# Mutations at a minibinder's interface with ribosomal protein bS6

The target is small ribosomal subunit protein bS6 from an Omnitrophica bacterium.

Target sequence: MKKYEGMFIIKADLAKEGLEKTATQVQDIIKKQDGSLDNIKEWGKQKLAYPIKKHKEGVYYLIDFHIDTTAIAKIRRSFSLNESILRVLITEQA

Starting binder sequence: EEFEEFLDEFEFEEEEGNPDWNAANLLAVAADMFEWVEEGRGDLDVLRRLRRFADRVYRRAVTDESLTPSQKRAIKRARDRVEEYRREAASQ

Backbone model:
């Protein structure tokens, strides 16, 4: 198990319930691979430096978690299938 | 996504820096670098341009006080990943 930070950019035009559902889906994907959630921070809505999938704004969501390194590829694939997630950056932490 | 068009615009607007180069946008761009290299781009010219862009993003990140050390490391890792792909492509 290693420590990671996941940055997620979520579509900003979702209703509050859609944002919460997407955040829950991210957490569930990590837990399904036996990951443990350490910290969750909402950076909020931000203007993007350039449009992503025609969206000019995104909601930033940061999660610190522990998971087996072999599960990273699986969760990245699961995140990429979610149409509400514009971008994902997963980085290993010291 | 059409990242080459973005690189063209970035290179022309470098003087102003892009008005939204805040911590969130530096991290979004780092995520794009992972996406671009993960798609298996084999074009050495594109990878060289991406590497130069990645170096500039990292330079801005190093001095950005709104980024955490962990976030700066993430941007550095994205740049290092681009360089790994560039070296692999060059060794073909």
């Amino acid at each position: 198990m290693k420590k990671y930070e996941g940055m997620f950019i979520i579509k900003a035009d979702l209703a509050k319930e859609g944002l919460e559902k997407t955040a829950t889906q991210v957490q569930d994907i990590i837990k399904k691979q036996d990951g443990s959630l350490d910290n969750i921070k909402e950076w909020g809505k931000q203007k993007l430096a350039y449009p992503i999938k025609k969206h000019k704004e995104g909601v930033y969501y940061l999660i610190d978690f522990h998971i087996d390194t072999t599960a990273i590829a699986k969760i990245r694939r699961s995140f990429s299938l979610n149409e509400s997630i514009l971008r994902v950056l997963i980085t290993e932490q010291a | 996504e059409e990242f080459e068009e973005f690189l063209d615009e970035f290179e022309f607007e470098e003087e102003e820096g892009n008005p939204d180069w805040n911590a969130a946008n530096l991290l979004a761009v780092a995520a794009d670098m992972f996406e671009w290299v993960e798609e298996g781009r084999g074009d050495l010219d594109v990878l060289r341009r991406l590497r130069r862009f990645a170096d500039r993003v990292y330079r801005r990140a190093v001095t950005d006080e709104s980024l955490t050390p962990s976030q700066k490391r993430a941007i550095k890792r994205a740049r290092d990943r681009v360089e790994e792909y560039r070296r692999e492509a060059a060794s073909q």

All structures and binding effects described here come from computation, not experiment.

## Binder helices 1, 2 and 4

Candidate 1 introduces Phe10→Leu/Phe34→Ile/Ser70→Thr into the starting binder, which has no reliable placement on the target. It is a far better predicted binder and becomes the current lead. Leu10 in helix 1 rests against target Tyr50, Ile34 in helix 2 grazes target Leu89, and Thr70 in helix 4 meets target Thr91 and Gln93. The gain cannot be assigned to any one mutation.

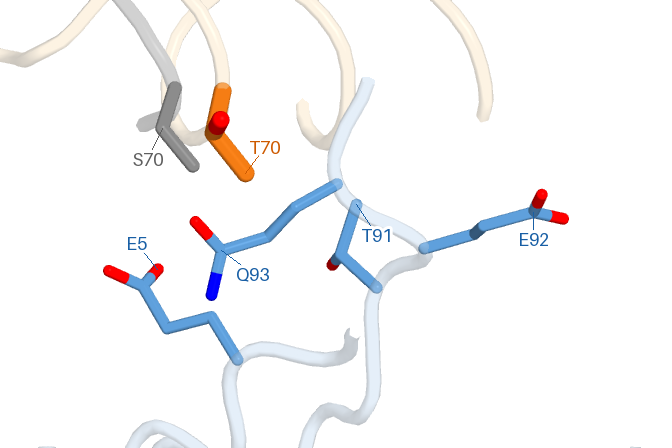
Ser70→Thr near target Thr91 and Gln93, with the old side chain in gray, the new one in orange and target residues in blue. Only one of the repeated predictions is pictured each time, with dashes for its possible hydrogen bonds; a bond that most other predictions lack is treated as absent in the text.

## Helix 2 near target Met7 and Trp43

Candidate 2 carries Leu27→Phe/Ile34→Met, both in helix 2. Leu27 lies against Met7 and Trp43 on the target's strands, while Ile34 brushes target Leu89. The pair is predicted to weaken binding greatly, and no dependable complex emerges. A rigid ring may fit this hydrophobic patch less well than leucine, although Met34 could also contribute.

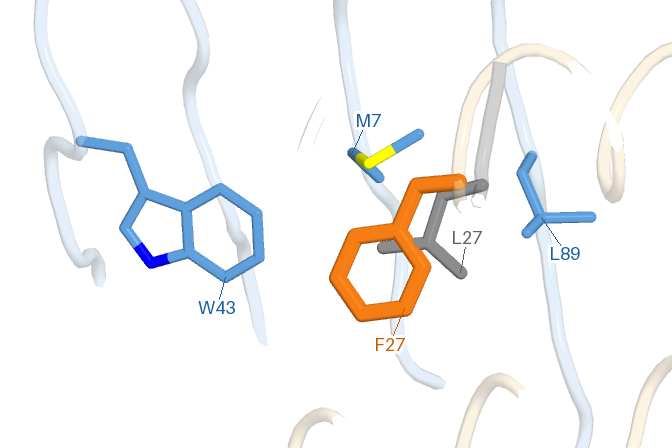
Leu27→Phe beside target Met7, Trp43 and Leu89.

In candidate 3, Pro19→Val/Leu27→Trp replaces a loop proline touching target Ala49 and the leucine on target Met7 and Trp43. The result is a much poorer predicted binder whose position is uncertain. Tryptophan may crowd the patch, and removing proline may loosen the loop.

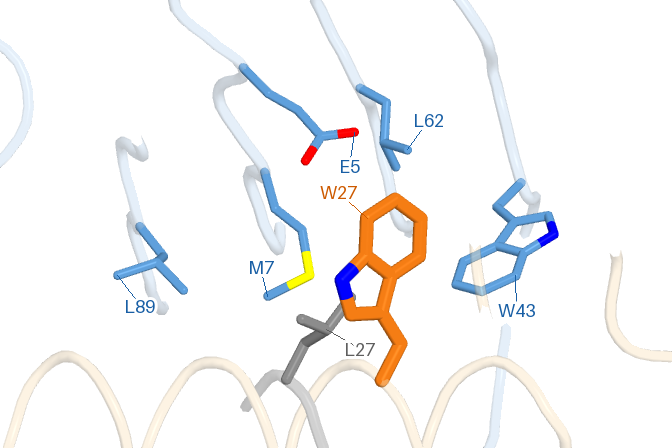
Leu27→Trp among target Glu5, Met7, Trp43, Leu62 and Leu89.

Candidate 4 combines Glu9→Ile/Leu27→Ala/Thr68→Val. Besides Leu27 on its patch, it alters Glu9, which grazes target Pro51, and Thr68, a loop residue without lasting target contact. It underperforms severely in silico and cannot be placed reliably. Alanine is probably too short to cover the surface that leucine does, though its effect is not isolated.

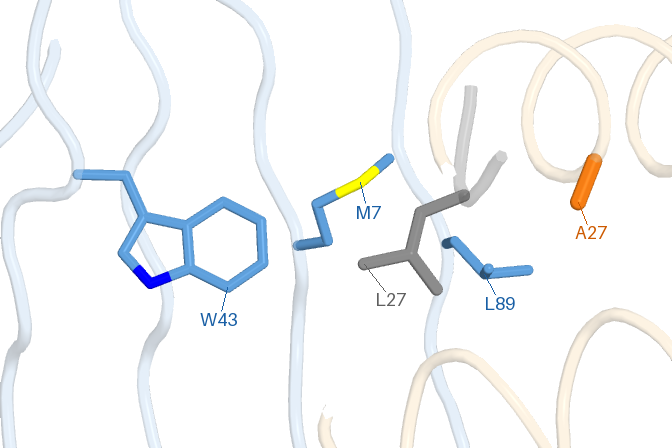
Leu27→Ala, overlaid on the earlier design's pose, with target Met7, Trp43 and Leu89.

Candidate 5 makes Glu9→Leu/Ala23→Tyr/Ala28→Phe. Glu9 and Ala23 lightly touch target Pro51 and Trp43, respectively, and the Ala28 backbone hydrogen-bonds to target Tyr50. Together the mutations are predicted to weaken binding sharply, leaving no trustworthy contacts to inspect. Aromatic rings in place of small alanines might hold helix 2 away from the target.

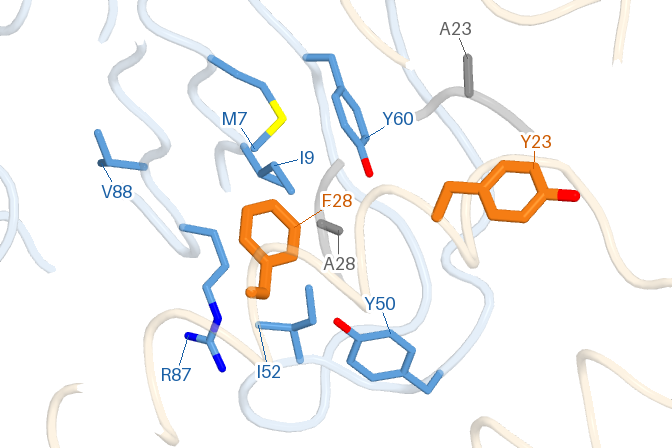
Ala28→Phe and Ala23→Tyr, overlaid on the earlier design's pose, with target residues including Ile9, Tyr50 and Tyr60.

Candidate 6 carries Pro19→Asp/Leu27→Ala/Glu35→Leu. Pro19 contacts target Ala49, Leu27 covers target Met7 and Trp43, and Glu35 just reaches target Arg87. It is a far poorer predicted binder, with no well-defined binding mode. Replacement of Leu27 is common to candidates 2, 3, 4 and 6, which suggests that its size and shape matter, although other mutations always accompany it.

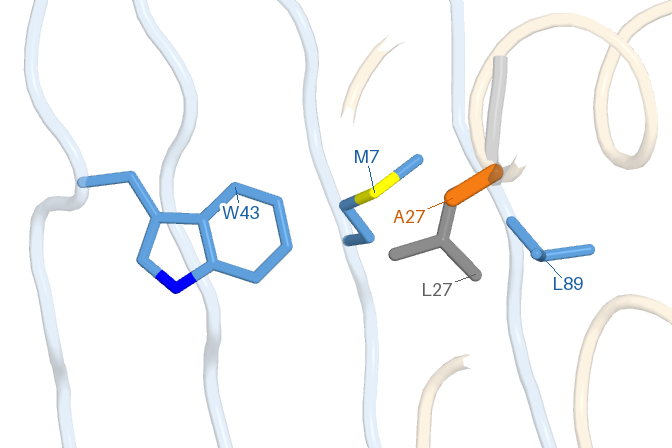
Leu27→Ala facing target Met7, Trp43 and Leu89.

Candidate 7 introduces Ala23→Asp/Ala24→Asp/Ala74→Pro. Ala23 brushes target Trp43, and Ala74 touches target Thr91. Ala24 nestles against target Trp43, Gln46 and Tyr60, with a backbone hydrogen bond to that tyrosine. The candidate underperforms by a wide margin in silico, and its placement is unresolved. Burying carboxylates against aromatic residues is probably costly, and proline may also distort helix 4.

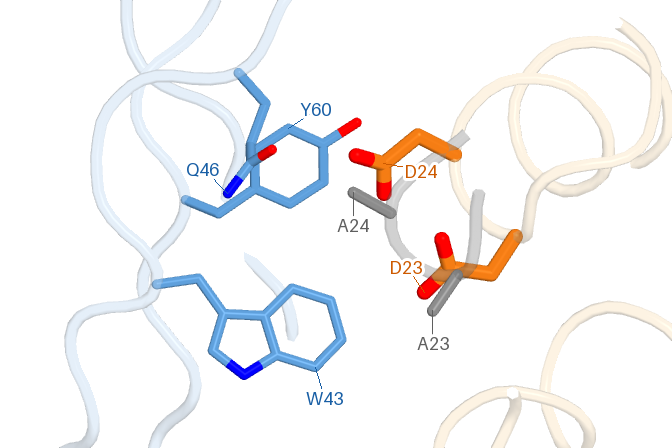
Ala24→Asp and Ala23→Asp, overlaid on the earlier design's pose, with target Trp43, Gln46 and Tyr60.

## The target loop around Tyr50

Candidate 8 makes the single mutation Ala28→Gln in the current lead, still candidate 1, where the alanine's backbone hydrogen-bonds to target Tyr50. It is predicted to strengthen binding greatly and is carried forward. Gln28 fits against target Ile9, Leu48, Ala49, Tyr50 and Ile52, and hydrogen-bonds to the backbone of Ala49 and Tyr50. Glutamine likely suits this site because its flexible stem fills a largely nonpolar space while its amide satisfies the loop's backbone, something the phenylalanine of candidate 5 cannot do. This apparently outweighs the packing that binder Leu10, Pro19 and Asn25 lose with target Tyr50, Ala49 and Leu48, respectively.

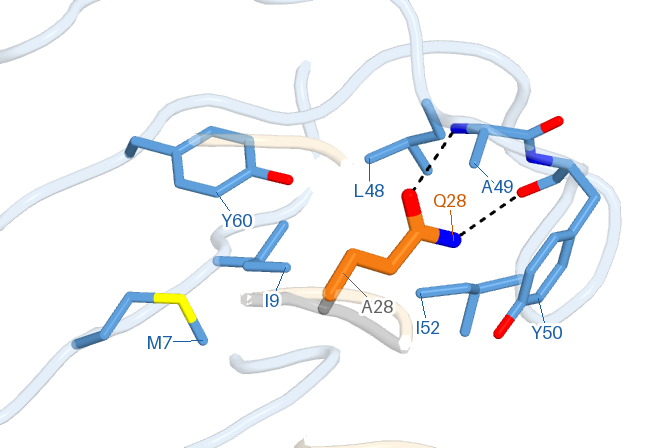
Ala28→Gln with target residues including Ile9, Leu48, Ala49, Tyr50 and Ile52.

Candidate 9 adds Glu9→Val/Asn25→Gln. Glu9 now has no persistent target contact, while Asn25 in helix 2 hydrogen-bonds to the backbone of target Lys47 and touches target Ala49. This better predicted binder becomes the current lead. Val9 leans on target Tyr50, and Gln25 keeps the asparagine's interactions while also reaching target Leu48. Either the nonpolar valine or the longer amide side chain could account for the gain.

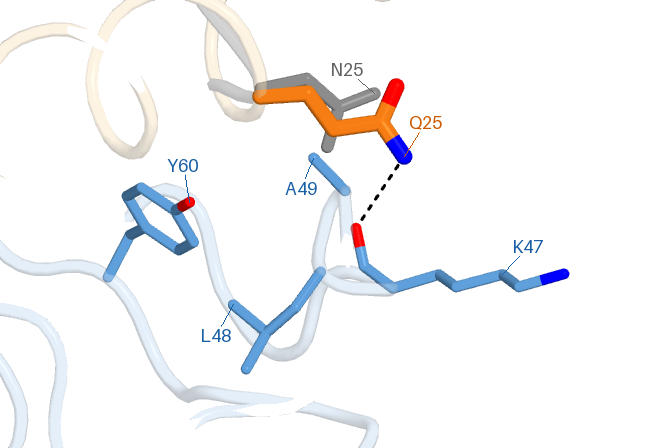
Asn25→Gln beside target Lys47, Leu48, Ala49 and Tyr60.

Candidate 10 carries Asp20→Pro/Asp32→Ser/Ala74→Gly. Loop residue Asp20 has no regular target partner, and Ala74 rests on target Leu89 and Thr91. Asp32 in helix 2 lies against target Tyr50 and Arg87, forming a hydrogen bond and a salt bridge, respectively. Predicted binding is about the same, and the mutations are not kept. Ser32 hydrogen-bonds to both partners, Gly74 only skims the target, and Pro20 stays uninvolved. Binder Phe6 and Glu35 gain packing with target Ala49 and Arg87, perhaps offsetting what binder Thr70 and Gln71 lose with target Glu5 and Trp43.

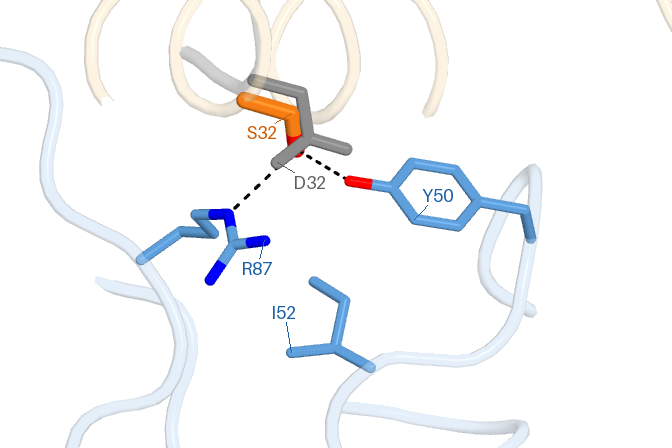
Asp32→Ser beside target Tyr50, Ile52 and Arg87.

Candidate 11 isolates Asp32→Ser, removing the carboxylate that engages target Tyr50 and Arg87. It roughly matches the current lead in silico and is not adopted. Serine keeps the Tyr50 interactions and replaces the salt bridge with a hydrogen bond, suggesting that this site does not require a negative charge.

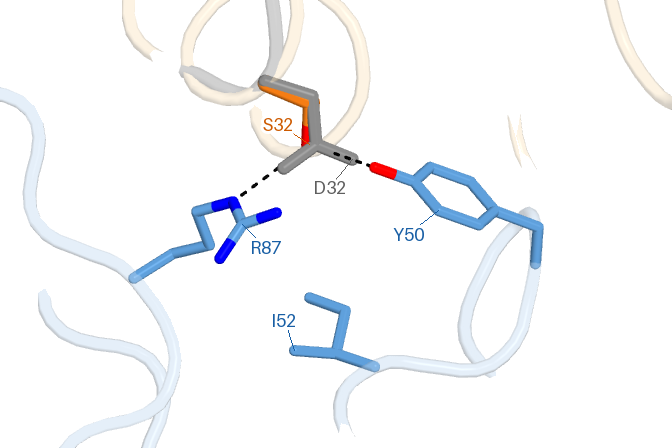
Asp32→Ser with target Tyr50, Ile52 and Arg87.

## Helices 2 and 4 along the target's strands

Candidate 12 combines Leu27→Gly/Thr70→Tyr/Arg73→His. Leu27 covers target Met7 and Trp43, Thr70 contacts target Glu5 and Thr91, and Arg73 hydrogen-bonds to the backbone of target Glu92. The combination is predicted to weaken binding severely. Gly27 only grazes target Met7 and Leu89, Tyr70 lies on target Glu5 and Leu62, and His73 skims target Thr91 and Glu92 without the hydrogen bond. Binder Glu2 also loses its bond to the backbone of target Lys53, and binder Ala74 its packing with target Thr91. Lost hydrophobic cover and histidine's shorter reach are both plausible causes.

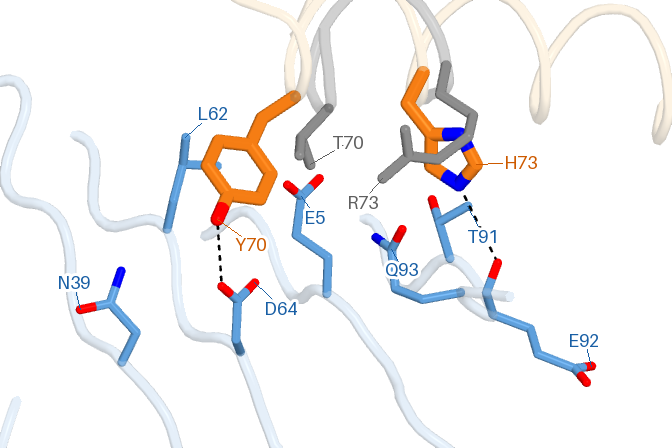
Thr70→Tyr and Arg73→His, with the old binder overlaid on the new pose, near target Glu5, Leu62, Thr91 and Glu92.

In candidate 13, Thr70→Asp alone alters the residue contacting target Glu5 and Thr91. It is a poorer predicted binder. Asp70 meets target Gln93 instead, and binder Arg73 loses its bond to target Glu92. Farther away, target Tyr50 loses packing with binder Gln28 and gains it with binder Trp21. A negative charge near target Glu5 and Glu92 may push helix 4 out of position.

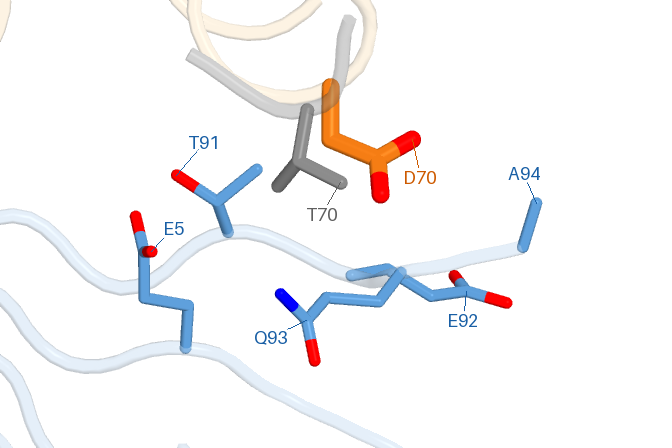
Thr70→Asp near target Glu5, Thr91, Glu92 and Gln93.

Candidate 14 makes Ala30→Ile at a helix 2 position that just reaches target Leu89. It underperforms in silico. Ile30 makes only the same marginal contact, while binder Gln71 leaves target Trp43 and binder Thr70 picks up target Gln93. The added bulk may shift the helices without improving their fit.

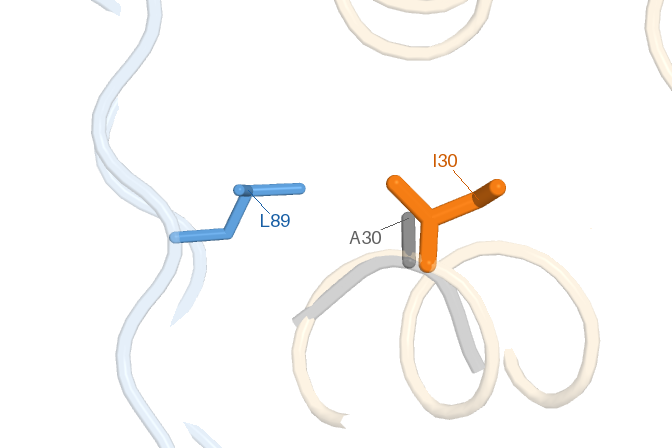
Ala30→Ile beside target Leu89.

## The rim near target Arg87 and the binder's periphery

Candidate 15 introduces Glu16→Thr/Asp32→Ser/Trp36→Phe into the current lead, still candidate 9. Glu16 has no lasting target contact, Asp32 engages target Tyr50 and Arg87, and Trp36 brushes that arginine. It outperforms the current lead in silico and replaces it. Ser32 hydrogen-bonds to both target residues, Phe36 lightly touches them, and Thr16 remains uninvolved. Binder Glu2 trades its bond to the backbone of target Lys53 for a hydrogen bond and packing with target Tyr50. Since Asp32→Ser alone is neutral, the gain probably involves the other mutations, perhaps with the smaller ring at position 36 letting helix 1 settle differently.

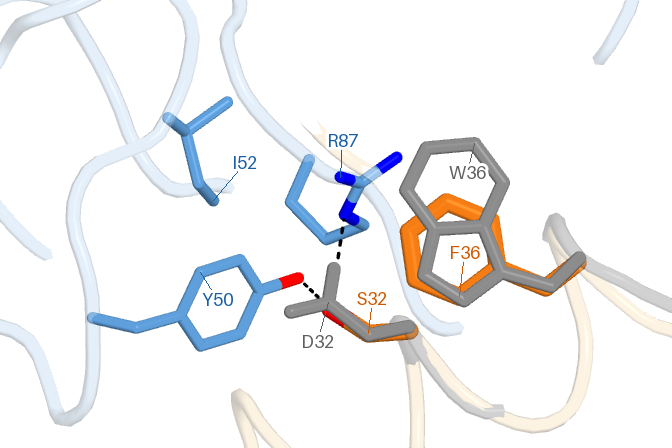
Asp32→Ser and Trp36→Phe near target Tyr50, Ile52 and Arg87.

Candidate 16 carries Ser91→Ala, at a helix 4 position with no sustained target contact. Predicted binding is essentially unchanged, and the mutation is not retained. Alanine likewise lies away from the interface, which probably explains the tolerance.

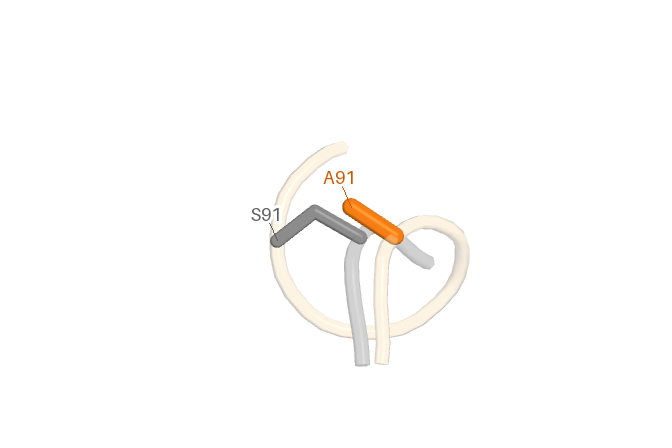
Ser91→Ala, with no target residue close enough to be shown.

Candidate 17 makes Phe3→Leu/Ser66→Glu, in helix 1 and a loop, where neither residue consistently touches the target. The pair is predicted to weaken binding. The new residues make no stable contacts either, but binder Glu2 loses its hydrogen bond to target Tyr50 and its packing with target Tyr50 and Ile52. Direct contacts do not explain the result; Phe3 may help position its neighbor Glu2.

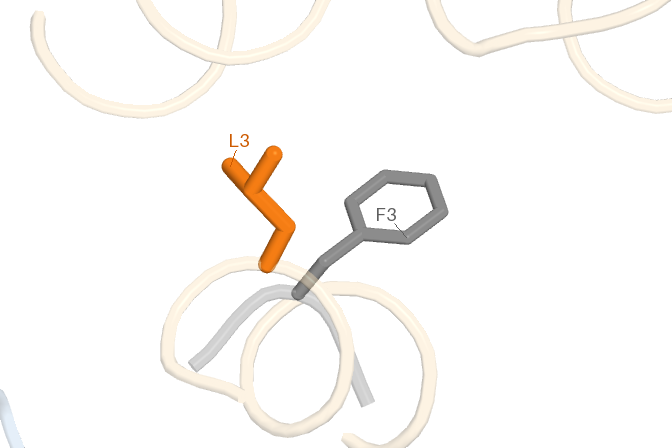
Phe3→Leu, with no target residue near enough to be drawn.

## The interface as a whole

The best predicted binder overall is candidate 15, which far outperforms the starting design in silico and has a confidently modelled interface. It carries Glu9→Val/Phe10→Leu/Glu16→Thr/Asn25→Gln/Ala28→Gln/Asp32→Ser/Phe34→Ile/Trp36→Phe/Ser70→Thr.

Final binder sequence: EEFEEFLDVLEFEEETGNPDWNAAQLLQVAASMIEFVEEGRGDLDVLRRLRRFADRVYRRAVTDESLTPTQKRAIKRARDRVEEYRREAASQ

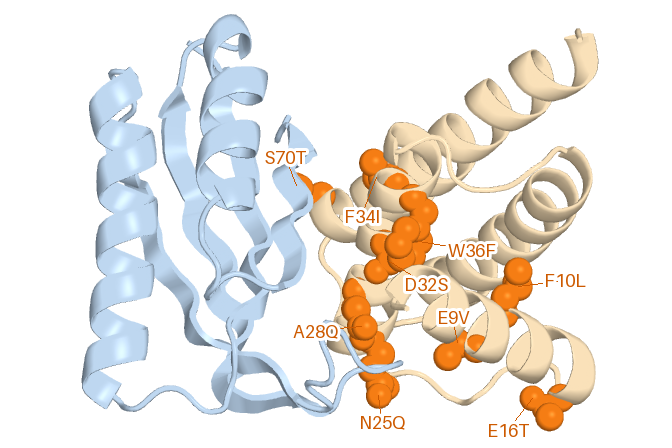
The final complex, with the target in pale blue, the binder in pale orange and side chains that differ from the start as orange spheres.

The predictions favor an interface centered on binder helix 2, with a small residue at position 24 against target Trp43 and Tyr60, and leucine at 27 over target Met7 and Trp43. Glutamines at 25 and 28 combine packing with hydrogen bonds to the target backbone between Lys47 and Tyr50, and Gln28 has the clearest individual support. Position 32 accepts serine or aspartate as a polar partner for target Tyr50 and Arg87. On one flank, binder Glu2, Phe6 and Val9 gather around target Tyr50. On the other, binder Thr70 and Ala74 rest on target Thr91, while binder Gln71 and Arg73 hydrogen-bond to target Glu5 and the backbone of target Glu92.

The predictions disfavor aspartate at binder position 70 and the extra bulk of isoleucine at 30. With less certainty, because these mutations occur only in combinations, they also argue against replacing Leu27 or Phe3, placing aromatic rings at 23 and 28, adding negative charge at 23 and 24, or interrupting helix 4 with proline.